An aspartate in an acidic loop of a bacterial DUF2185 domain-containing protein meets two heavy-chain loops of the antibody Fv examined here. Beside it, the target's strands present nonpolar side chains. All structures, and all verdicts on whether binding rises, falls or holds, are computed rather than measured.

Target: MEFPFYASPDTATIVCCHILECQAPILCVSHDEDDGMWQFLCGGTHETDEEKLVSLKWVFDLDNSVSTLKDMPCGYYAEEKTQDDDWIIRKR

Starting Fv: VH: QVQLQQSGPRLVRPSQTLSLTCAISGDSISNSYYFWSWIRQSPSRGLEWLGRTNPKYPRLNEYAVSVKSRITVNPDTSRNQFTLQLNSVTPEDTALYYCARSEMISSPGIFDYWGQGTLVTVSS VL: QSALTQPASVSGSPGQSITISCTGTSSDVRYIDYVTWYQQHPDKAPKVLLYYVSKRPSGVSSRFSGSKSGNTASLTISGLQAEDQADYHCSSLDSNFNPVFGGGTKLTVL

Computed backbone of the complex, before any changes:
Amino acid sequence: MEFPFYASPDTATIVCCHILECQAPILCVSHDEDDGMWQFLCGGTHETDEEKLVSLKWVFDLDNSVSTLKDMPCGYYAEEKTQDDDWIIRKR
Amino acid sequence: QVQLQQSGPRLVRPSQTLSLTCAISGDSISNSYYFWSWIRQSPSRGLEWLGRTNPKYPRLNEYAVSVKSRITVNPDTSRNQFTLQLNSVTPEDTALYYCARSEMISSPGIFDYWGQGTLVTVSS
Amino acid sequence: QSALTQPASVSGSPGQSITISCTGTSSDVRYIDYVTWYQQHPDKAPKVLLYYVSKRPSGVSSRFSGSKSGNTASLTISGLQAEDQADYHCSSLDSNFNPVFGGGTKLTVL
Repeated sequence: MEFPFYASPDTATIVCCHILECQAPILCVSHDEDDGMWQFLCGGTHETDEEKLVSLKWVFDLDNSVSTLKDMPCGYYAEEKTQDDDWIIRKR
Repeated sequence: QVQLQQSGPRLVRPSQTLSLTCAISGDSISNSYYFWSWIRQSPSRGLEWLGRTNPKYPRLNEYAVSVKSRITVNPDTSRNQFTLQLNSVTPEDTALYYCARSEMISSPGIFDYWGQGTLVTVSS
Repeated sequence: QSALTQPASVSGSPGQSITISCTGTSSDVRYIDYVTWYQQHPDKAPKVLLYYVSKRPSGVSSRFSGSKSGNTASLTISGLQAEDQADYHCSSLDSNFNPVFGGGTKLTVL
């Protein structure tokens, strides 16, 4: 199975500790305007020090559904209500 | 052209705080694309990454476990520089100190620009 | 002990090829793909030679090449020249994307 994103699998991304350490589902994804950073968050409340860097491949291996966002431009974000729902993409 | 220019003392006494400054020219420290790091080198330990800062993402500031309780890396966006503060130094902190830049997303561990180095001796 | 192991020294004669190894002690082989090589001449800061195992920055001679096998990355210098005499450092990332360095290798050109 080939990696679907245009960015390298080794690209650094932000993930919240709830996803990284507690197996929470990815429910919010953003692709930042200024620097192109991808952020993958759960649906909960986050404090500033609850996020870490992981590879984009690690995120894809955790949840293949993020591949549907591969074409989401910088400055947009996506949300889903549950892991099984479709992503809803909005411009920030 | 990007340049990193270091300044700070060359001799620090044990138990004192080591403070070094890295001034950036040809780029902005506020450029969110980069981490700004401190790295030191000694014969016994080789190169050792100490910590980093990115002013937009302070939550991604990280420090090496070996110094985490004693280190602070602070950006100063108004002066386009960043500083190292290492508290409670011992002779084991004697090293050649470098500041360095890396791309945050594509290459967070690849240091493309380095300062000139500052040899710091910790001795009475 | 460093998470990346390099030989302390390597030597060769002008025109020869030499190889410097960088071996990870971690069981997670994905980090071998982040290996970066630096060249450091005396009294100078390190300079990137290779990144992502084998990619060369602009301005770096094609005499420098990189490869990997298992948990070991290798820097190969072909057509060894006197100016290649320097220290060589490998680096990678730990699981938190924090940089780690090998112990360094002194290359002597005989």

Binder residues are marked HC (heavy chain) or LC (light chain), and unmarked residues are the target's. Numbering is sequential along each chain.

Step 1 changes HC Tyr57 to Lys and HC Arg59 to Asn. The tyrosine rests against Ile14, Asp35 and Met37 and hydrogen-bonds to Asp32 and Asp35, while the arginine forms a salt bridge with Glu51. Relative to the starting design, which remains the current lead, the pair makes the predicted interaction much weaker. No reliable binding geometry emerges, and the two effects cannot be separated.

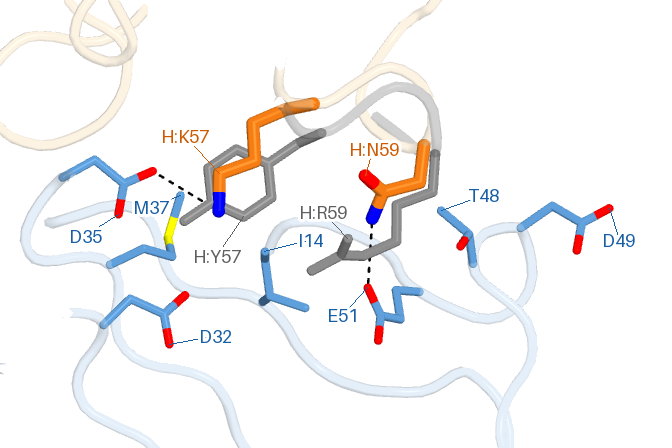
HC Tyr57 to Lys and HC Arg59 to Asn, with old side chains gray, new ones orange, and target residues including Asp32, Asp35 and Glu51 blue. These views use one predicted model apiece and draw its polar contacts as dashes; some don't hold up in repeat predictions, and the text doesn't count them.

Step 2 changes HC Arg59, the partner of Glu51, to Gly, and LC Pro99, which has no persistent target contact, to Ala. Should the binder carry both, its affinity is expected to rise, and they are kept. The glycine only grazes Thr48, Asp49 and Glu51, HC Pro58 now meets Thr48, and HC Glu62 loses its salt bridge to Lys52. A closer approach of the loop may outweigh the lost charge pairs, although neither replacement is tested alone.

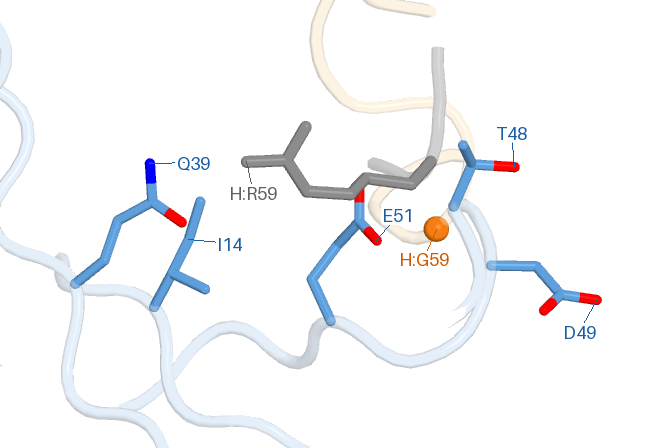
HC Arg59 to Gly, near Thr48, Asp49 and Glu51.

Step 3 changes HC Ile105 to Trp. The isoleucine lies against Met37 and shares a backbone hydrogen bond with Ala12. The modelled association is strongly disfavored relative to the current lead, which stands. Tryptophan keeps those contacts and adds a hydrogen bond to the Asp35 backbone, while HC Tyr57 trades Met37 for Glu51. The bulky ring may disturb neighboring packing.

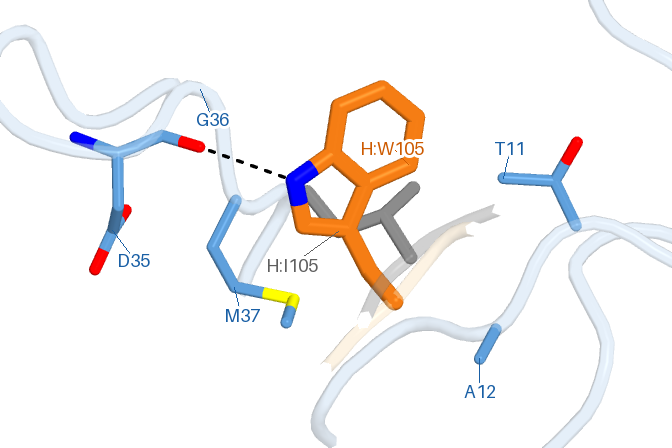
HC Ile105 to Trp, near Ala12, Asp35 and Met37.

Step 4 changes LC Ile32 to Tyr and LC Tyr34 to Met. The isoleucine makes no lasting contact, whereas LC Tyr34 touches and hydrogen-bonds to Asp10. Together the replacements yield a binder predicted to be tighter, which becomes the current lead. Methionine contacts Asp10 without the hydrogen bond, and LC Tyr32 remains unengaged. These contacts do not explain the gain.

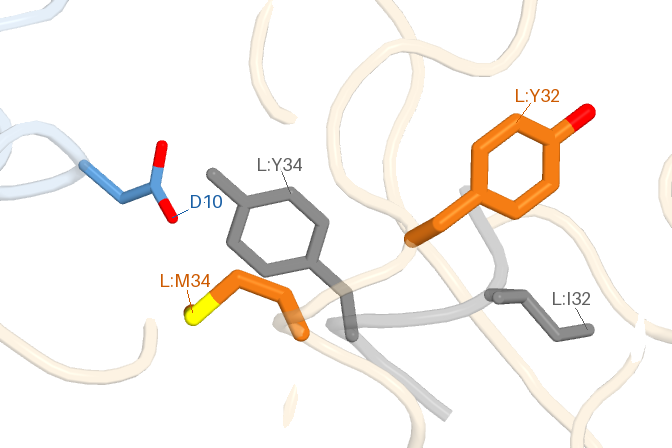
LC Tyr34 to Met and LC Ile32 to Tyr, shown with Asp10.

Step 5 changes HC Tyr57 to Val. The ring now sits among Ile14, Asp35, Met37 and Glu51, with hydrogen bonds to Asp32 and Asp35. Relative to the current lead, valine makes the computed interaction far weaker and is discarded. The complex cannot be modelled with confidence, but valine probably lacks both the reach and the polar tip that this site favors.

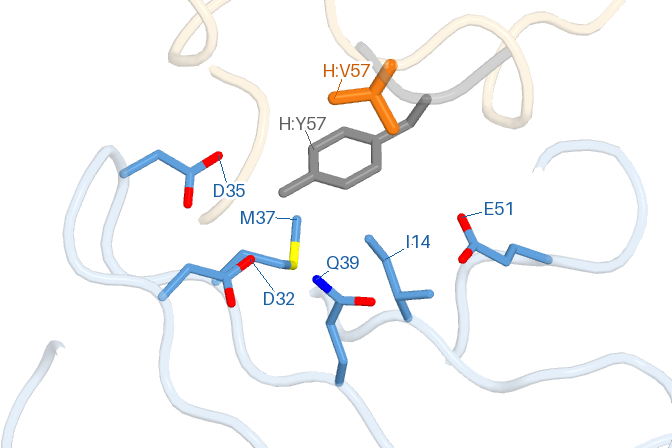
HC Tyr57 to Val, near Ile14, Asp32, Asp35 and Met37.

Step 6 changes HC Tyr33, which leans on Asp35, to Arg. With this replacement, affinity is predicted to rise, and it is carried forward. Arginine keeps the Asp35 contact and hydrogen-bonds to the Asp34 backbone, while HC Tyr57 loses touch with Met37. Positive charge plausibly suits this acidic loop, where HC Lys56 already pairs with Asp34 and Asp35.

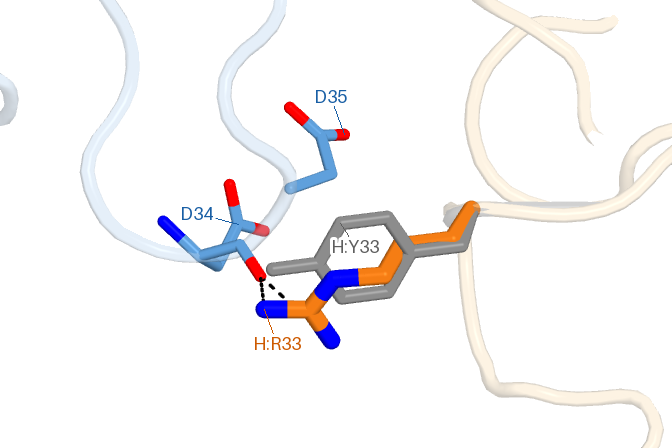
HC Tyr33 to Arg, near Asp34 and Asp35.

Step 7 changes HC Ser32 to Asp and HC Phe35 to Ala. The serine hydrogen-bonds to Asp35, and the phenylalanine rests on Leu53. The predicted association is heavily disfavored relative to the current lead, so neither is kept. No dependable pose results. Repulsion from the acidic loop, loss of nonpolar contact, or both could be responsible.

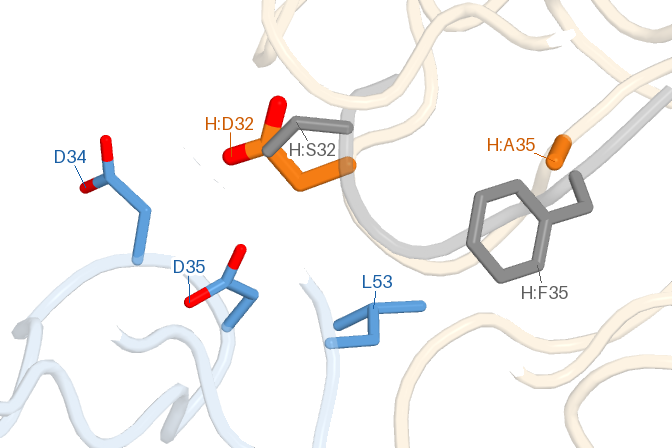
HC Ser32 to Asp and HC Phe35 to Ala, shown with Asp34, Asp35 and Leu53.

Step 8 changes HC Ser30 to Thr and LC Tyr32 back to Ile. Neither old residue consistently touches the target. The pair yields a binder computed to be about equivalent to the current lead, which is retained. The new residues are likewise unengaged, and the tolerated reversion suggests that LC Met34 supplies the gain in step 4.

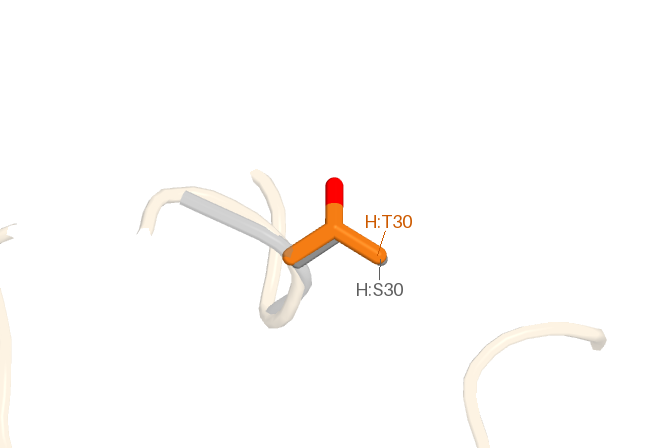
HC Ser30 to Thr, with no target residue close enough to draw.

Step 9 changes HC Ile105, which bonds to the Ala12 backbone and lies over Gly36 and Met37, to Val. Relative to the current lead, this makes the modelled interaction weaker, and isoleucine stays. Valine holds Ala12 and Met37 but misses Gly36, and HC Ser32 takes over from HC Arg33 in hydrogen-bonding to Asp34. One carbon shorter, valine seems to underfill the space.

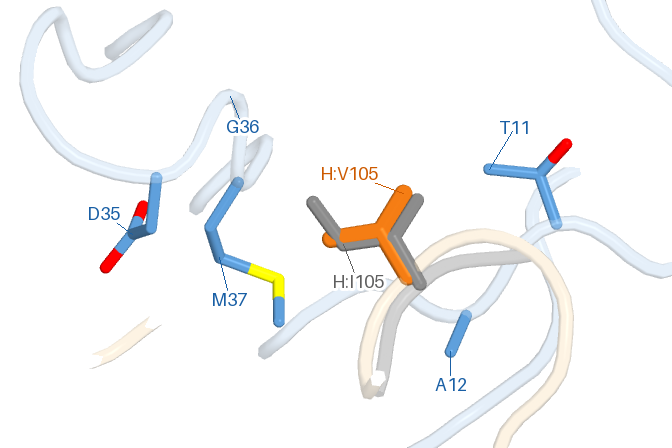
HC Ile105 to Val, near Ala12, Gly36 and Met37.

Step 10 changes HC Ser32 to Thr and HC Tyr57 to Trp. Both old residues hydrogen-bond to Asp35, and the tyrosine also to Asp32. Should the binder carry this pair, its affinity is expected to fall, so the current lead stands. Threonine merely brushes Asp34 and Asp35. Tryptophan contacts Ile14, Gln39 and Glu51 and bonds to Asp35 but not Asp32, while HC Arg33 loses its bond to Asp34. The thinner polar network may outweigh new light-chain contacts with Asp10.

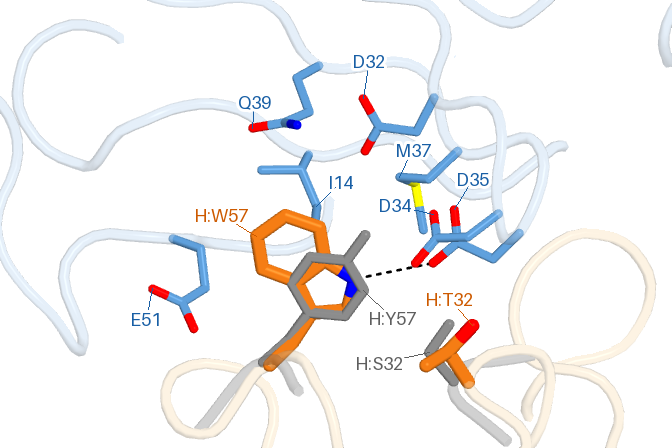
HC Tyr57 to Trp and HC Ser32 to Thr, near Ile14, Asp32, Asp35 and Gln39.

Step 11 changes HC Tyr57 to Thr and HC Ile105 to Asn. The tyrosine spans Ile14, Glu51, Asp32 and Asp35, and the isoleucine covers Gly36 and Met37. The computed association is greatly disfavored relative to the current lead, and both are dropped. The binder's placement is uncertain, but shorter, polar side chains probably fill these sites poorly.

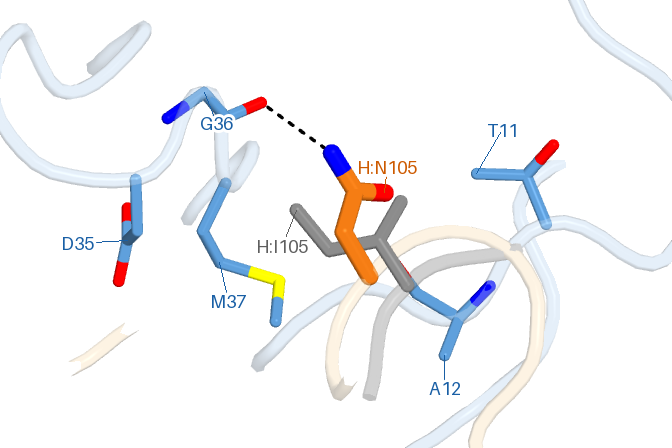
HC Ile105 to Asn, near Ala12, Gly36 and Met37.

Step 12 starts from those same contacts and changes both HC Tyr57 and HC Ile105 to Phe. This yields a binder predicted to be much looser, leaving the current lead in place. HC Phe57 still meets Ile14 and Glu51 but, lacking a hydroxyl, bonds to neither Asp32 nor Asp35. HC Phe105 misses Gly36, and hydrogen bonds from HC Arg33 to Asp34 and HC Gly59 to Asp49 disappear. The hydroxyl likely matters, though its share is not isolated.

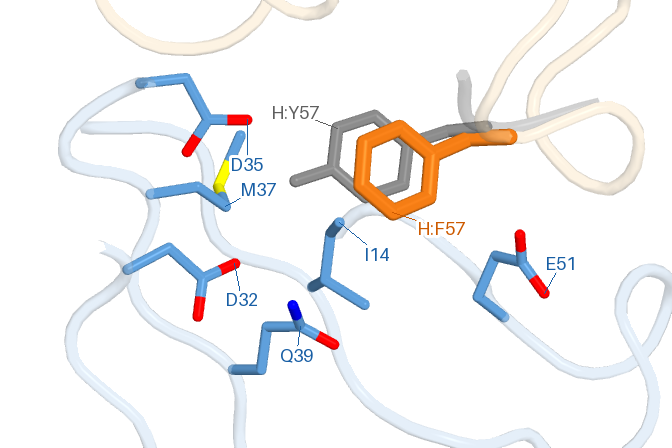
HC Tyr57 to Phe, near Ile14, Asp32, Asp35 and Glu51.

Step 13 changes HC Gly59, whose backbone now hydrogen-bonds to Asp49 and Glu51, to Lys. Relative to the current lead, lysine makes the predicted interaction weaker and is not adopted. It lies against both acids without those bonds, while HC Tyr57 loses Glu51 and HC Arg33 loses Asp34. Close backbone approach appears more valuable here than complementary charge, consistent with step 2.

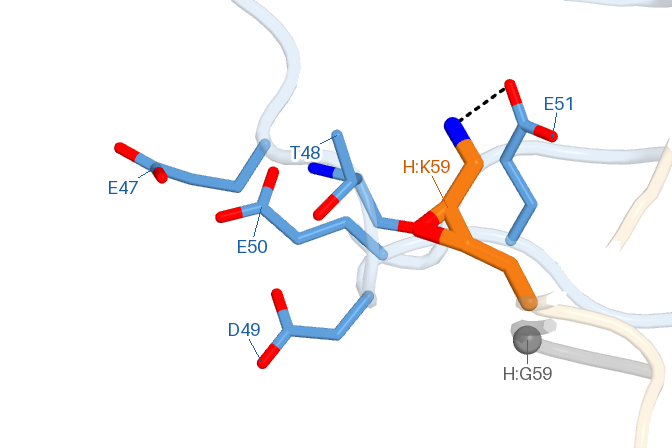
HC Gly59 to Lys, near Thr48, Asp49 and Glu51.

Step 14 changes HC Leu60 to Asn and HC Ile105 to Tyr. The leucine nestles among Ile14, Glu51, Lys52 and Leu53, and the isoleucine against Gly36 and Met37. With both replacements, affinity is expected to fall sharply, and neither is retained. No trustworthy complex is obtained. A polar amide in a partly nonpolar patch and an oversized ring could each contribute.

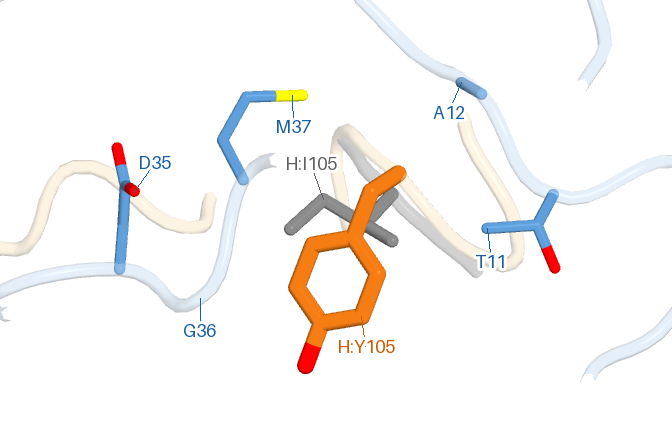
HC Ile105 to Tyr, near Ala12, Gly36 and Met37.

Step 15 changes LC Arg30, which only skims Asp10 and Ser55, to Glu. The modelled association is roughly on par with the current lead, which is kept. Glutamate makes no stable contact. Gains elsewhere, at Asp10 and Met37, may offset the contacts that HC Ser32 and HC Arg33 lose with the acidic loop.

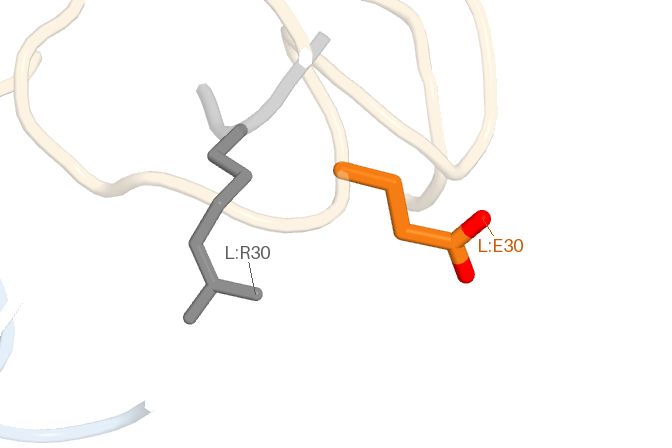
LC Arg30 to Glu, with the old binder laid onto the new pose and no target residue close enough to draw.

The best design overall is that of step 6, combining HC Tyr33 to Arg, HC Arg59 to Gly, LC Ile32 to Tyr, LC Tyr34 to Met and LC Pro99 to Ala. It is predicted to bind far better than the starting Fv, through a confidently modelled interface.

Final Fv: VH: QVQLQQSGPRLVRPSQTLSLTCAISGDSISNSRYFWSWIRQSPSRGLEWLGRTNPKYPGLNEYAVSVKSRITVNPDTSRNQFTLQLNSVTPEDTALYYCARSEMISSPGIFDYWGQGTLVTVSS VL: QSALTQPASVSGSPGQSITISCTGTSSDVRYYDMVTWYQQHPDKAPKVLLYYVSKRPSGVSSRFSGSKSGNTASLTISGLQAEDQADYHCSSLDSNFNAVFGGGTKLTVL

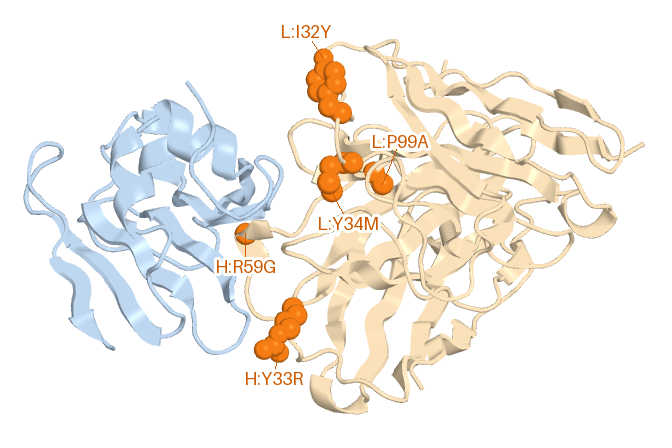
The final complex, with the target pale blue, the binder pale orange, and side chains that differ from the start as orange spheres.

The predictions favor tyrosine at HC 57, where it joins ring contact with Ile14 to hydrogen bonds with Asp32 and Asp35, and isoleucine at HC 105, where it fits Gly36 and Met37 better than valine or tryptophan. Along the acidic loop they favor HC Arg33, beside the small polar HC Ser32 and the unvaried HC Lys56. Near Asp49 and Glu51 they prefer glycine at HC 59 to a long basic side chain, and against Asp10 they appear to prefer methionine at LC 34. HC Phe35, HC Leu60, HC Met104 and LC Phe97 supply nonpolar contact with the strands, although none is tested alone. The predictions discourage replacing HC Tyr57 or resizing HC Ile105 and, on the weaker evidence of paired replacements, placing an acid beside Asp35 or removing nonpolar cover from Ile14 and Leu53.